# Side-chain changes in a minibinder against EthD

The target was the ethyl tert-butyl ether degradation protein EthD from Pseudomonadota.

Target sequence: MTAKGVFIVRAEVPEADRAEFEDWYQNEHLGEAEKMFNATGAWRGWSQVDSAIHMAFYEFASVEAAVAIQESAALQTLIGKFDEAWGDRVSRTREVIAVAG

Starting binder sequence: SEAAREEALRPPDIVNVGGRLIVVFTAFQFFAAVDEELGVNLSELSPEEREEALEATIERYQARGIRVLISGLNFEEELEEYVEAEAAAAQ

Computed backbone of the complex, before any changes:
Amino acid sequence: MTAKGVFIVRAEVPEADRAEFEDWYQNEHLGEAEKMFNATGAWRGWSQVDSAIHMAFYEFASVEAAVAIQESAALQTLIGKFDEAWGDRVSRTREVIAVAG
Amino acid sequence: SEAAREEALRPPDIVNVGGRLIVVFTAFQFFAAVDEELGVNLSELSPEEREEALEATIERYQARGIRVLISGLNFEEELEEYVEAEAAAAQ
């Protein structure tokens, strides 16, 4: 079975910041991250279960490629940019998953 | 494990991306969803029947326009753990 990998970033965003966070992610951050990761696709949205949670998904041709992102210089650069924009206001978690099918 | 079993009982994340729903399962959440969707116990199925059940469940979600993402990198190992826990609970 050849599975694609997805690198997921969950961010918990205070209610007051959500509109600005969404605009920034949509218009600036998502596309920059997609390019820097050399991902085959990227998308984002708000959780239907917890409205504080924003999720970004970066797709790769293999699980191994997605796993490699976790140790990458690209990720470290993007973390720095995120921290410059949001500081400690927005916490994040990261994980890699296999795409079913 | 008990933690993995409790995880399977929690609802998965559901994300709206441009009007398309994406469900994000942990492996155990997905296996539990397979049992519920198909009305089966994975522990009672052969290895071949289990694979067919997993695929059929994904197809049902996709037919509803829902993309399925499953977290976890070792499905075979996690499936065996799930099946063992399910069988033990049936005792």
């Amino acid at each position: 079975m050849t599975a694609k990998g997805v690198f997921i970033v969950r961010a918990e965003v205070p209610e007051a910041d959500r509109a600005e966070f969404e605009d920034w992610y949509q218009n600036e951050h998502l596309g920059e991250a997609e390019k820097m990761f050399n991902a085959t696709g990227a998308w984002r949205g708000w959780s239907q279960v917890d409205s504080a949670i924003h999720m970004a998904f970066y797709e790769f041709a293999s699980v191994e490629a997605a796993v490699a992102i976790q140790e990458s210089a690209a990720l470290q650069t993007l973390i720095g940019k995120f921290d410059e924009a949001w500081g400690d206001r927005v916490s994040r978690t990261r994980e890699v998953i296999a795409v079913a099918g | 494990s008990e933690a993995a079993r409790e995880e399977a009982l929690r609802p998965p994340d559901i994300v709206n991306v441009g009007g398309r729903l994406i469900v994000v399962f942990t492996a155990f959440q997905f296996f539990a969803a397979v049992d519920e969707e198909l009305g089966v116990n994975l522990s009672e199925l052969s290895p071949e029947e289990r694979e067919e059940a997993l695929e059929a469940t994904i197809e049902r979600y996709q037919a509803r326009g829902i993309r399925v993402l499953i977290s976890g990198l070792n499905f075979e190992e996690e499936l065996e753990e799930y099946v063992e826990a399910e069988a033990a609970a049936a005792q």

Every structure and outcome described here was predicted by computation, and none was measured.

## Step 1: Ser71Asp

The binder change Ser71Asp gave a predicted gain over the starting design. Ser71, in a loop after the binder's third strand, had rested against target Ile97, and aspartate did the same. Nearby, binder Phe75 came into contact with target Ala100. The aspartate may have favored a slightly different loop shape, but its own contacts did not explain the gain. Asp71 was carried forward.

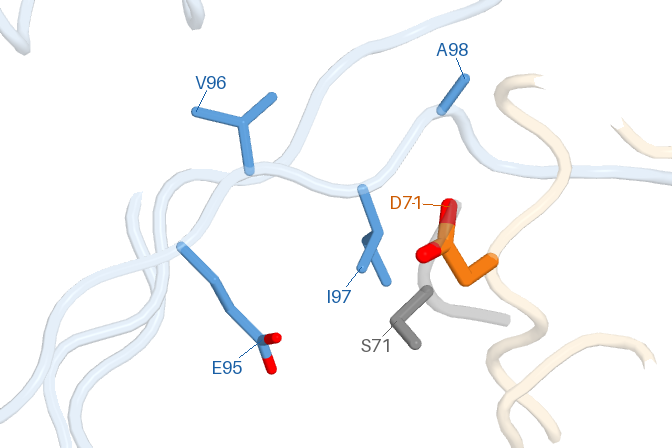
Ser71Asp, with the old side chain in gray, the new one in orange, and target Glu95, Val96, Ile97 and Ala98 in blue. Throughout, dashed lines are the polar contacts of just the one model drawn; the description keeps to bonds found in a majority of the models.

## Step 2: Val17Arg

Val17Arg ranked worse than the best design so far. Valine, on the binder's first strand, had lain against target Trp43 and Arg44. Arginine found no stable partner, and the binder adopted a different pose. A long, positively charged side chain was probably a poor substitute for a compact nonpolar one, particularly beside an arginine of the target. Val17 was retained.

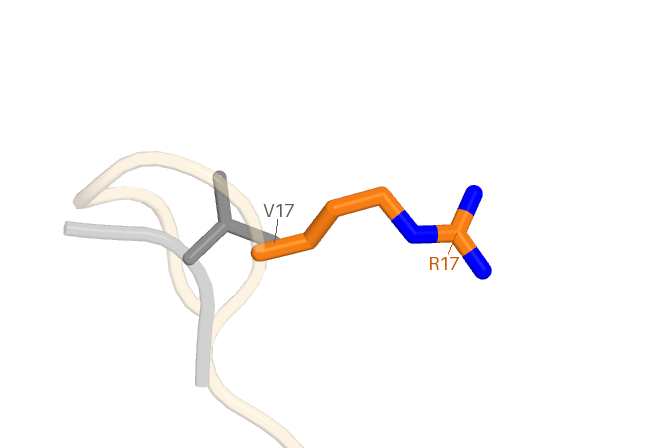
Val17Arg, with the old binder superimposed on the new pose and no target residue near enough to be drawn.

## Step 3: Gly72Ser

Computed binding went down sharply with Gly72Ser. The binder's loop glycine had formed a backbone hydrogen bond with target Ala98, whereas serine only grazed target Ile97 and Ala98. Binder Ile70 lost its backbone bond to target Ala100, and binder Leu21 and Phe75 left target Gln48 and Ala100, respectively. Binder Leu73 reached target Val96, but binder Asp71 now sat near the like charge of target Glu95. The loop appeared to have rearranged at the expense of backbone pairing, and the change was dropped.

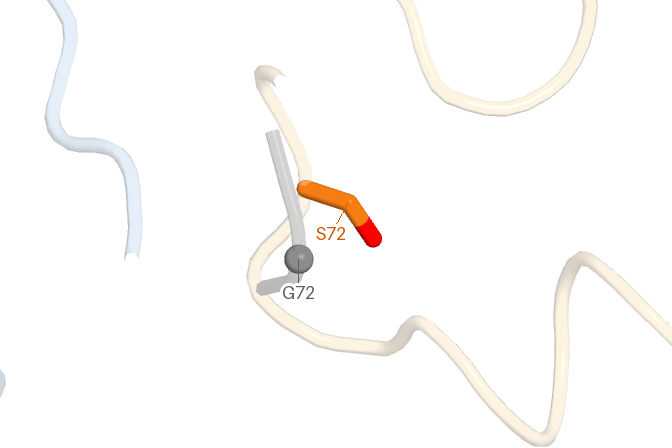
Gly72Ser, with the old binder overlaid on the new pose and no target residue within drawing range.

## Step 4: Ile14Leu + Ile70Arg + Gly72Leu

Together, Ile14Leu + Ile70Arg + Gly72Leu scored above the best design so far. On the binder's first strand, Leu14 kept the backbone bond and packing with target Gln48 but gave up target Val49. On the third, Arg70 lost the backbone bond and packing that isoleucine had made with target Ala100, and binder Phe75 also left that residue.

Binder Leu72 preserved the backbone bond to target Ala98 and added packing against Ala98, Val99 and Ala100. Covering this nonpolar stretch was a plausible source of the gain, although the change was not tested alone. Position 72 evidently did not require glycine. All three changes were carried forward.

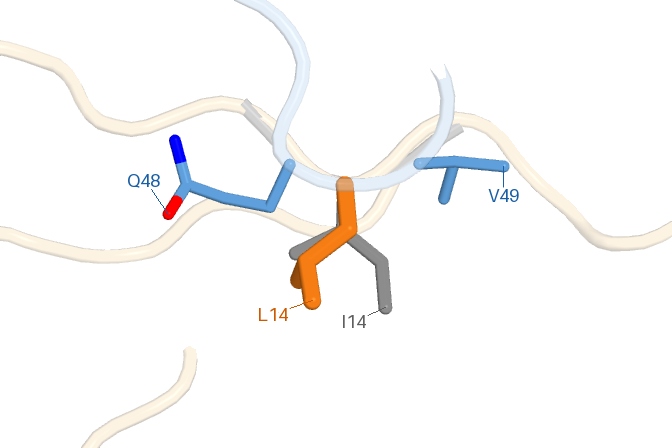
Ile14Leu beside target Gln48 and Val49.

## Step 5: Leu14Gly + Asp71Leu + Leu72Phe

The combination Leu14Gly + Asp71Leu + Leu72Phe produced a large predicted loss. Binder Gly14 kept its backbone bond to target Gln48 but had no side chain to pack there. Binder Leu71 still met target Ile97, yet could not supply the hydrogen bond that Asp71 had been making to the backbone of target Ala98. Binder Phe72 touched only Ala98 and lost its backbone bond.

Binder Asn16 also separated from target Trp46 and Gln48, and binder Val17 from target Arg44. New contacts, including a salt bridge from binder Arg67 to target Glu59, did not compensate. Both the first strand and the loop seemed to have loosened, so no single change could be blamed, and none was kept.

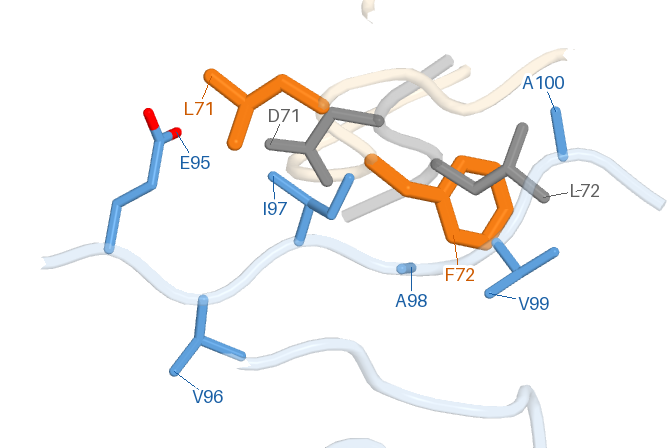
Leu72Phe and Asp71Leu along the target segment from Glu95 to Ala100.

## Step 6: Leu73Met

Leu73Met was computed to be favorable. Leucine at this binder loop position had made only marginal contact with target Ala98, while methionine settled against both Ile97 and Ala98. Its flexible, unbranched side chain probably reached a nonpolar surface that leucine could not fit as closely. A contact between binder Pro11 and target Val49, acquired in step 4, disappeared. The Met73 variant became the best design so far.

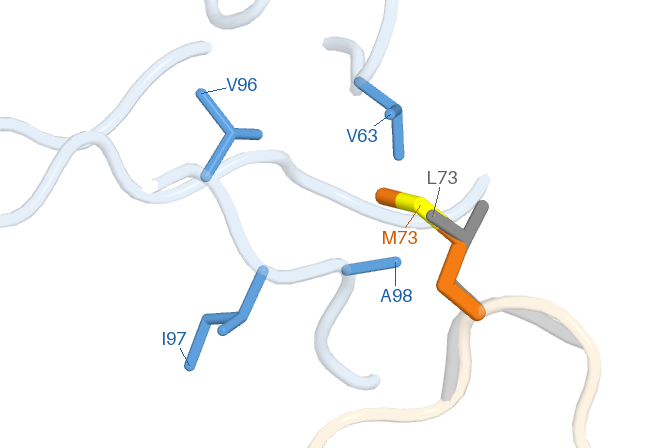
Leu73Met with target Val63, Val96, Ile97 and Ala98.

## Step 7: Leu14Tyr + Ile22Phe + Arg70Ile

With Leu14Tyr + Ile22Phe + Arg70Ile, computed binding was essentially unchanged. Binder Tyr14 maintained the interactions with target Gln48 and added target Val49. Phe22, on the binder's second strand, leaned on target Trp43 as isoleucine had. Binder Ile70, like the arginine it replaced, only brushed target Ala98 and Val99. These positions appeared tolerant, though opposing effects could have cancelled. The changes were not adopted.

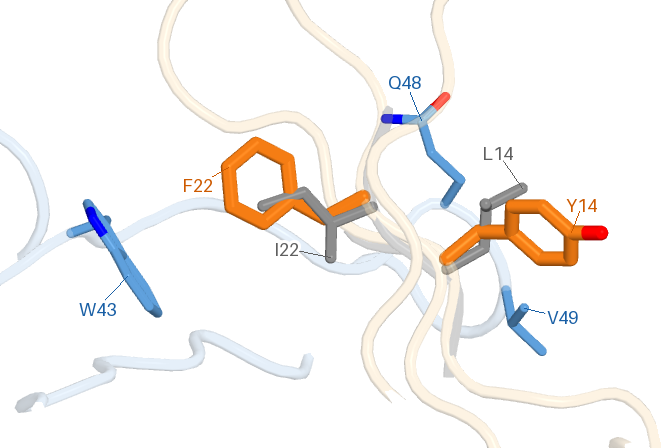
Leu14Tyr and Ile22Phe with target Trp43, Gln48 and Val49.

## Step 8: Leu69Met

Leu69Met ranked about level with the best design so far. Leucine, on the binder's third strand, had packed against target Phe57 and Val99. Methionine kept Phe57 and exchanged Val99 for target Val6 and Trp43. This hydrophobic patch seemed able to accommodate either side chain, with no clear advantage from the exchange, and Leu69 stayed.

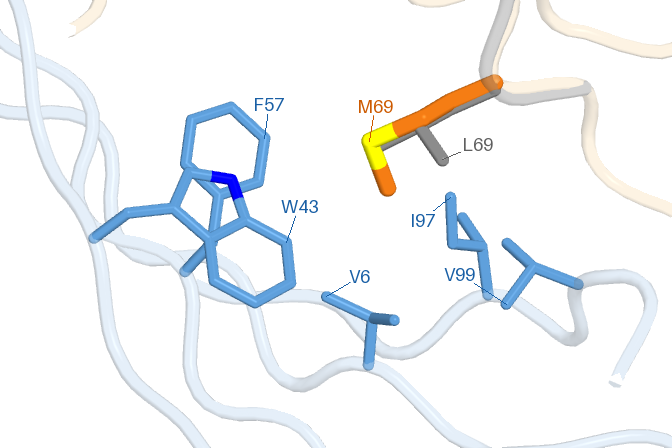
Leu69Met among target Val6, Trp43, Phe57, Ile97 and Val99.

## Step 9: Leu69Lys

Leu69Lys scored far below the best design so far. The variant could not be placed reliably on the target, so its contacts were unknown. Lysine is long and flexible like methionine, but ends in a charge that is costly to remove from water. That charge was probably incompatible with the site leucine had occupied against target Phe57 and Val99. The change was rejected.

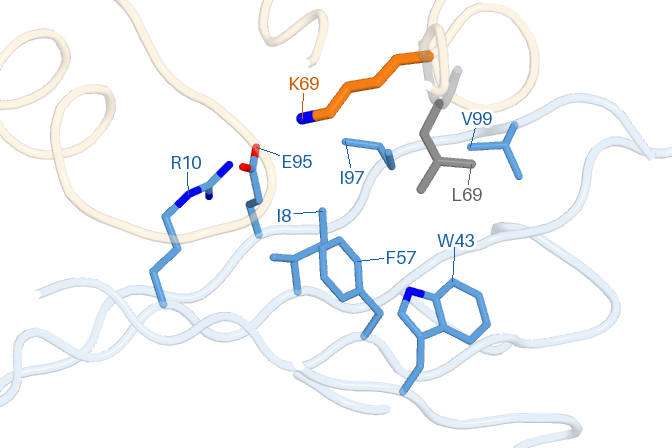
Leu69Lys superimposed on the earlier design's pose, with target residues including Trp43, Phe57, Ile97 and Val99.

## Step 10: Val15Leu + Asn16Asp + Val24Ile

Val15Leu + Asn16Asp + Val24Ile was computed to be unfavorable. On the binder's first strand, Leu15 retained target Gly45, Met55 and Phe57 but lost Trp46. Binder Asp16 stayed against target Gln48 without the backbone bond to Trp46, and binder Val17 left target Arg44. On the second strand, Ile24 met target Phe57 as valine had, while binder Leu69 shifted from Phe57 to target Trp43. Poorer pairing of the first strand may have caused the loss, but the three effects could not be separated. The set was discarded.

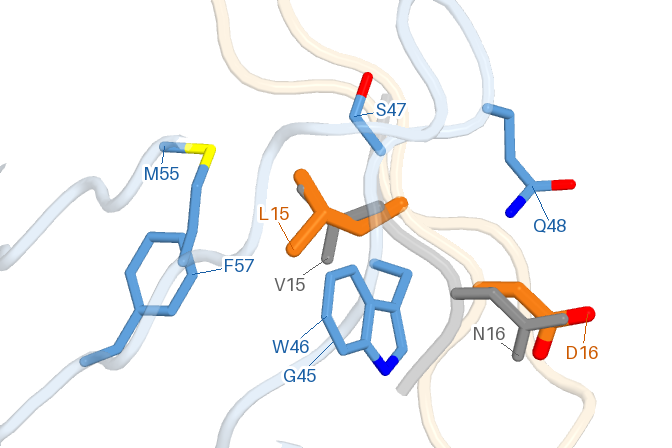
Val15Leu and Asn16Asp with target Gly45 to Gln48, Met55 and Phe57.

## Step 11: Leu14Tyr

On its own, Leu14Tyr brought neither a clear predicted gain nor a loss. The binder kept its backbone bond to target Gln48, while side-chain packing moved from Gln48 to target Val49. In agreement with step 7, the position seemed to accept a larger side chain without benefiting from it. Leu14 remained.

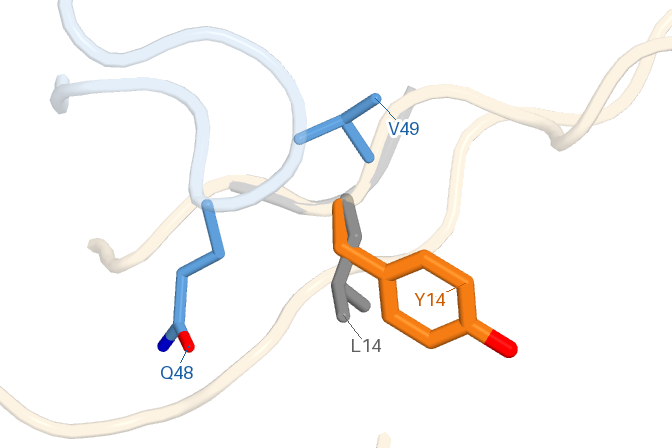
Leu14Tyr next to target Gln48 and Val49.

## Step 12: Asn16Met

Asn16Met scored about the same as the best design so far. Methionine reproduced both the backbone bond to target Trp46 and the packing against target Gln48. Because that bond used main-chain atoms, the polar side-chain amide of binder Asn16 was apparently dispensable. The change was not carried forward.

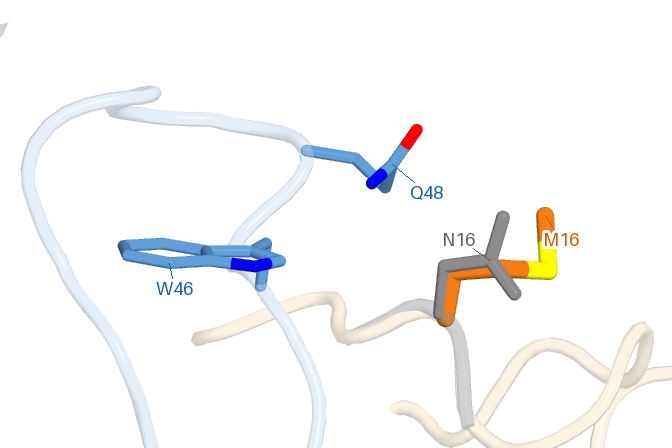
Asn16Met next to target Trp46 and Gln48.

## Step 13: Leu69Ser

Leu69Ser led to a large predicted loss. No dependable model of the complex emerged, leaving no new contacts to compare. Small, polar serine presumably could not replace leucine against target Phe57 and Val99. Taken with the methionine and lysine variants, this suggested that binder position 69 needed a sizeable nonpolar side chain. Leucine was kept.

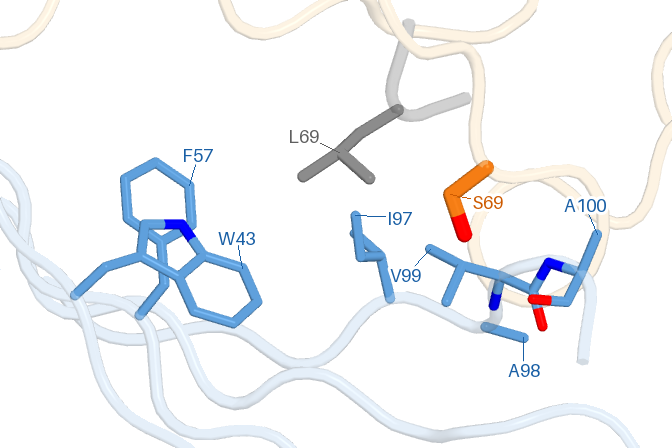
Leu69Ser overlaid on the earlier design's pose, with target Trp43, Phe57 and Ile97 to Ala100.

## Step 14: Val17Tyr

After Val17Tyr, computed binding went down. Tyrosine on the binder's first strand still lay against target Trp43, but lost the contact valine had made with target Arg44. An aromatic ring can pack well with tryptophan, yet here it apparently fitted the combined surface less well than valine. The change was set aside.

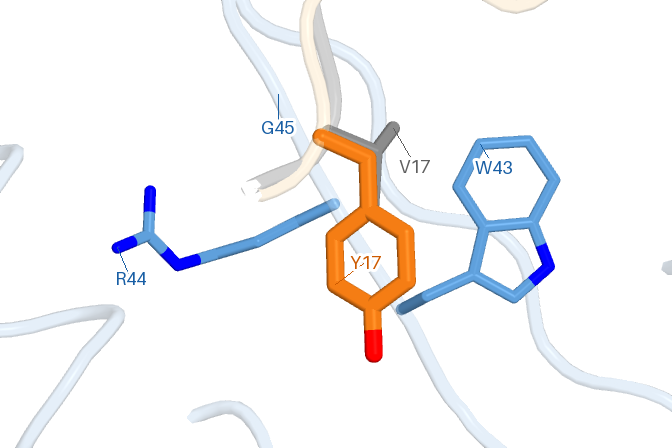
Val17Tyr with target Trp43, Arg44 and Gly45.

## Step 15: Leu14Met + Asn16Tyr + Arg67Met

The variant Leu14Met + Asn16Tyr + Arg67Met ranked worse than the best design so far. Binder Met14 behaved like leucine at target Gln48. Binder Tyr16 also touched Gln48 but lacked the backbone bond to target Trp46, and binder Val17 lost target Arg44. On the binder's third strand, Arg67 had rested on target Trp43, whereas methionine made no lasting contact. Either the disturbed first strand or the reduced cover on Trp43 could have contributed. None of the changes was kept.

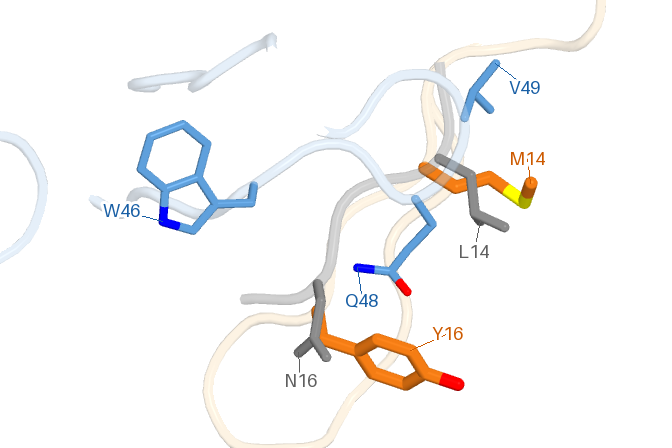
Leu14Met and Asn16Tyr with target Trp46, Gln48 and Val49.

## Step 16: Val17Leu

Val17Leu was computed to be strongly unfavorable. Binder Leu17 kept target Trp43 and lost target Arg44, as tyrosine had, so the contacts did not explain why this loss was larger. All three replacements tried here were longer than valine and lacked its branch next to the backbone, a feature that suits strands. Shape therefore seemed to matter beyond hydrophobicity alone, and Val17 stayed.

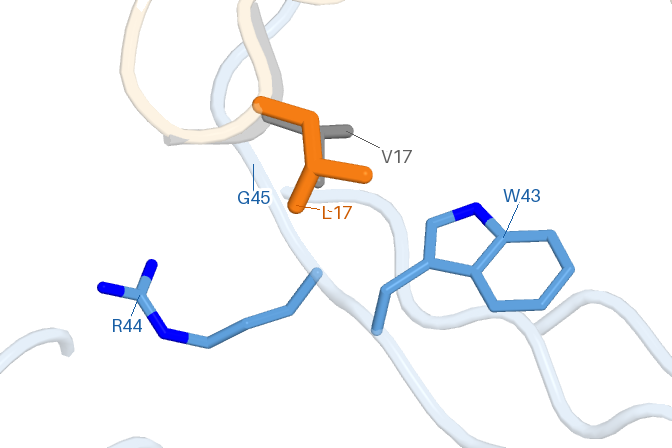
Val17Leu with target Trp43, Arg44 and Gly45.

## Step 17: Asp13Tyr

Asp13Tyr ranked far worse than the best design so far. Aspartate, on the binder's first strand, had formed a salt bridge with target Arg10 and touched target Met55. Tyrosine kept Met55, reached target Ile8 and hydrogen-bonded to target Glu95, but could not offer Arg10 a negative charge. The charge pair was probably worth more than the added contacts. Asp13 was retained.

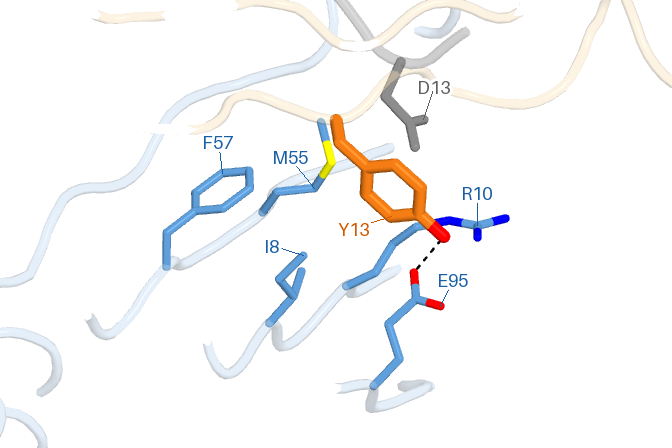
Asp13Tyr among target Ile8, Arg10, Met55, Phe57 and Glu95.

## Step 18: Ile22Trp + Val24Phe + Asp71Leu

Ile22Trp + Val24Phe + Asp71Leu sent computed binding steeply down. No trustworthy pose was obtained. Previously, binder Ile22 and Val24 had met target Trp43 and Phe57, respectively, and binder Asp71 had hydrogen-bonded to target Ala98. Larger rings on the second strand may have crowded the target's aromatic residues, and a leucine side chain could not form that bond. Asp71Leu had also featured in the large loss of step 5 but was never tested alone. The set was rejected.

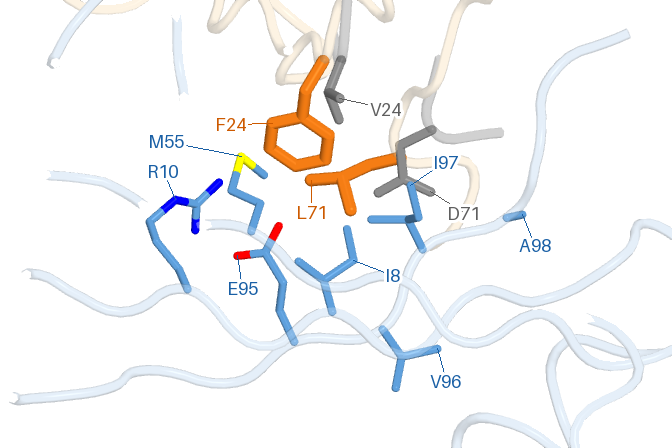
Val24Phe and Asp71Leu with target Ile8, Arg10, Met55 and Glu95 to Ala98.

## Final design: Ile14Leu + Ile70Arg + Ser71Asp + Gly72Leu + Leu73Met

The best design overall was that of step 6, which included the changes from steps 1 and 4. It ranked far better than the starting design, and its interface was predicted with confidence.

Final binder sequence: SEAAREEALRPPDLVNVGGRLIVVFTAFQFFAAVDEELGVNLSELSPEEREEALEATIERYQARGIRVLRDLMNFEEELEEYVEAEAAAAQ

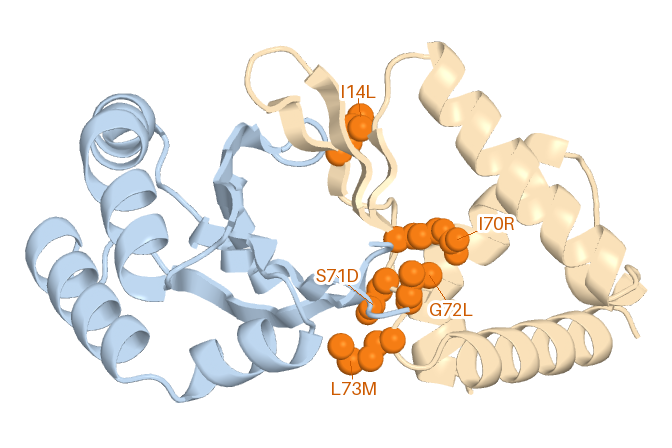
The whole final complex, with the target in pale blue, the binder in pale orange and side chains that differ from the start as orange spheres.

## What the predictions favored against EthD

The predictions favored backbone pairing with two target segments: binder positions 14 and 16 with target Gln48 and Trp46, and binder position 72 with target Ala98. Side chains on the first strand had some freedom, with tyrosine tolerated at 14 and methionine at 16. In the binder loop, the preferred combination was Asp71, Leu72 and Met73, which covered the nonpolar target stretch from Ile97 to Ala100.

The target's hydrophobic face around Trp43, Met55 and Phe57 was met by binder Val15, Val17, Ile22, Val24, Arg67 and Leu69. Single changes most clearly supported compact valine at binder position 17, leucine or methionine at 69, methionine at 73, and negatively charged aspartate at 13 opposite target Arg10. The predictions disfavored longer side chains at 17, polar or charged ones at 69, tyrosine at 13 and serine at 72. Less certainly, because the changes came in groups, they also disfavored paired bulky aromatics at 22 and 24, leucine at 71, and changes that cost the backbone bond to target Trp46.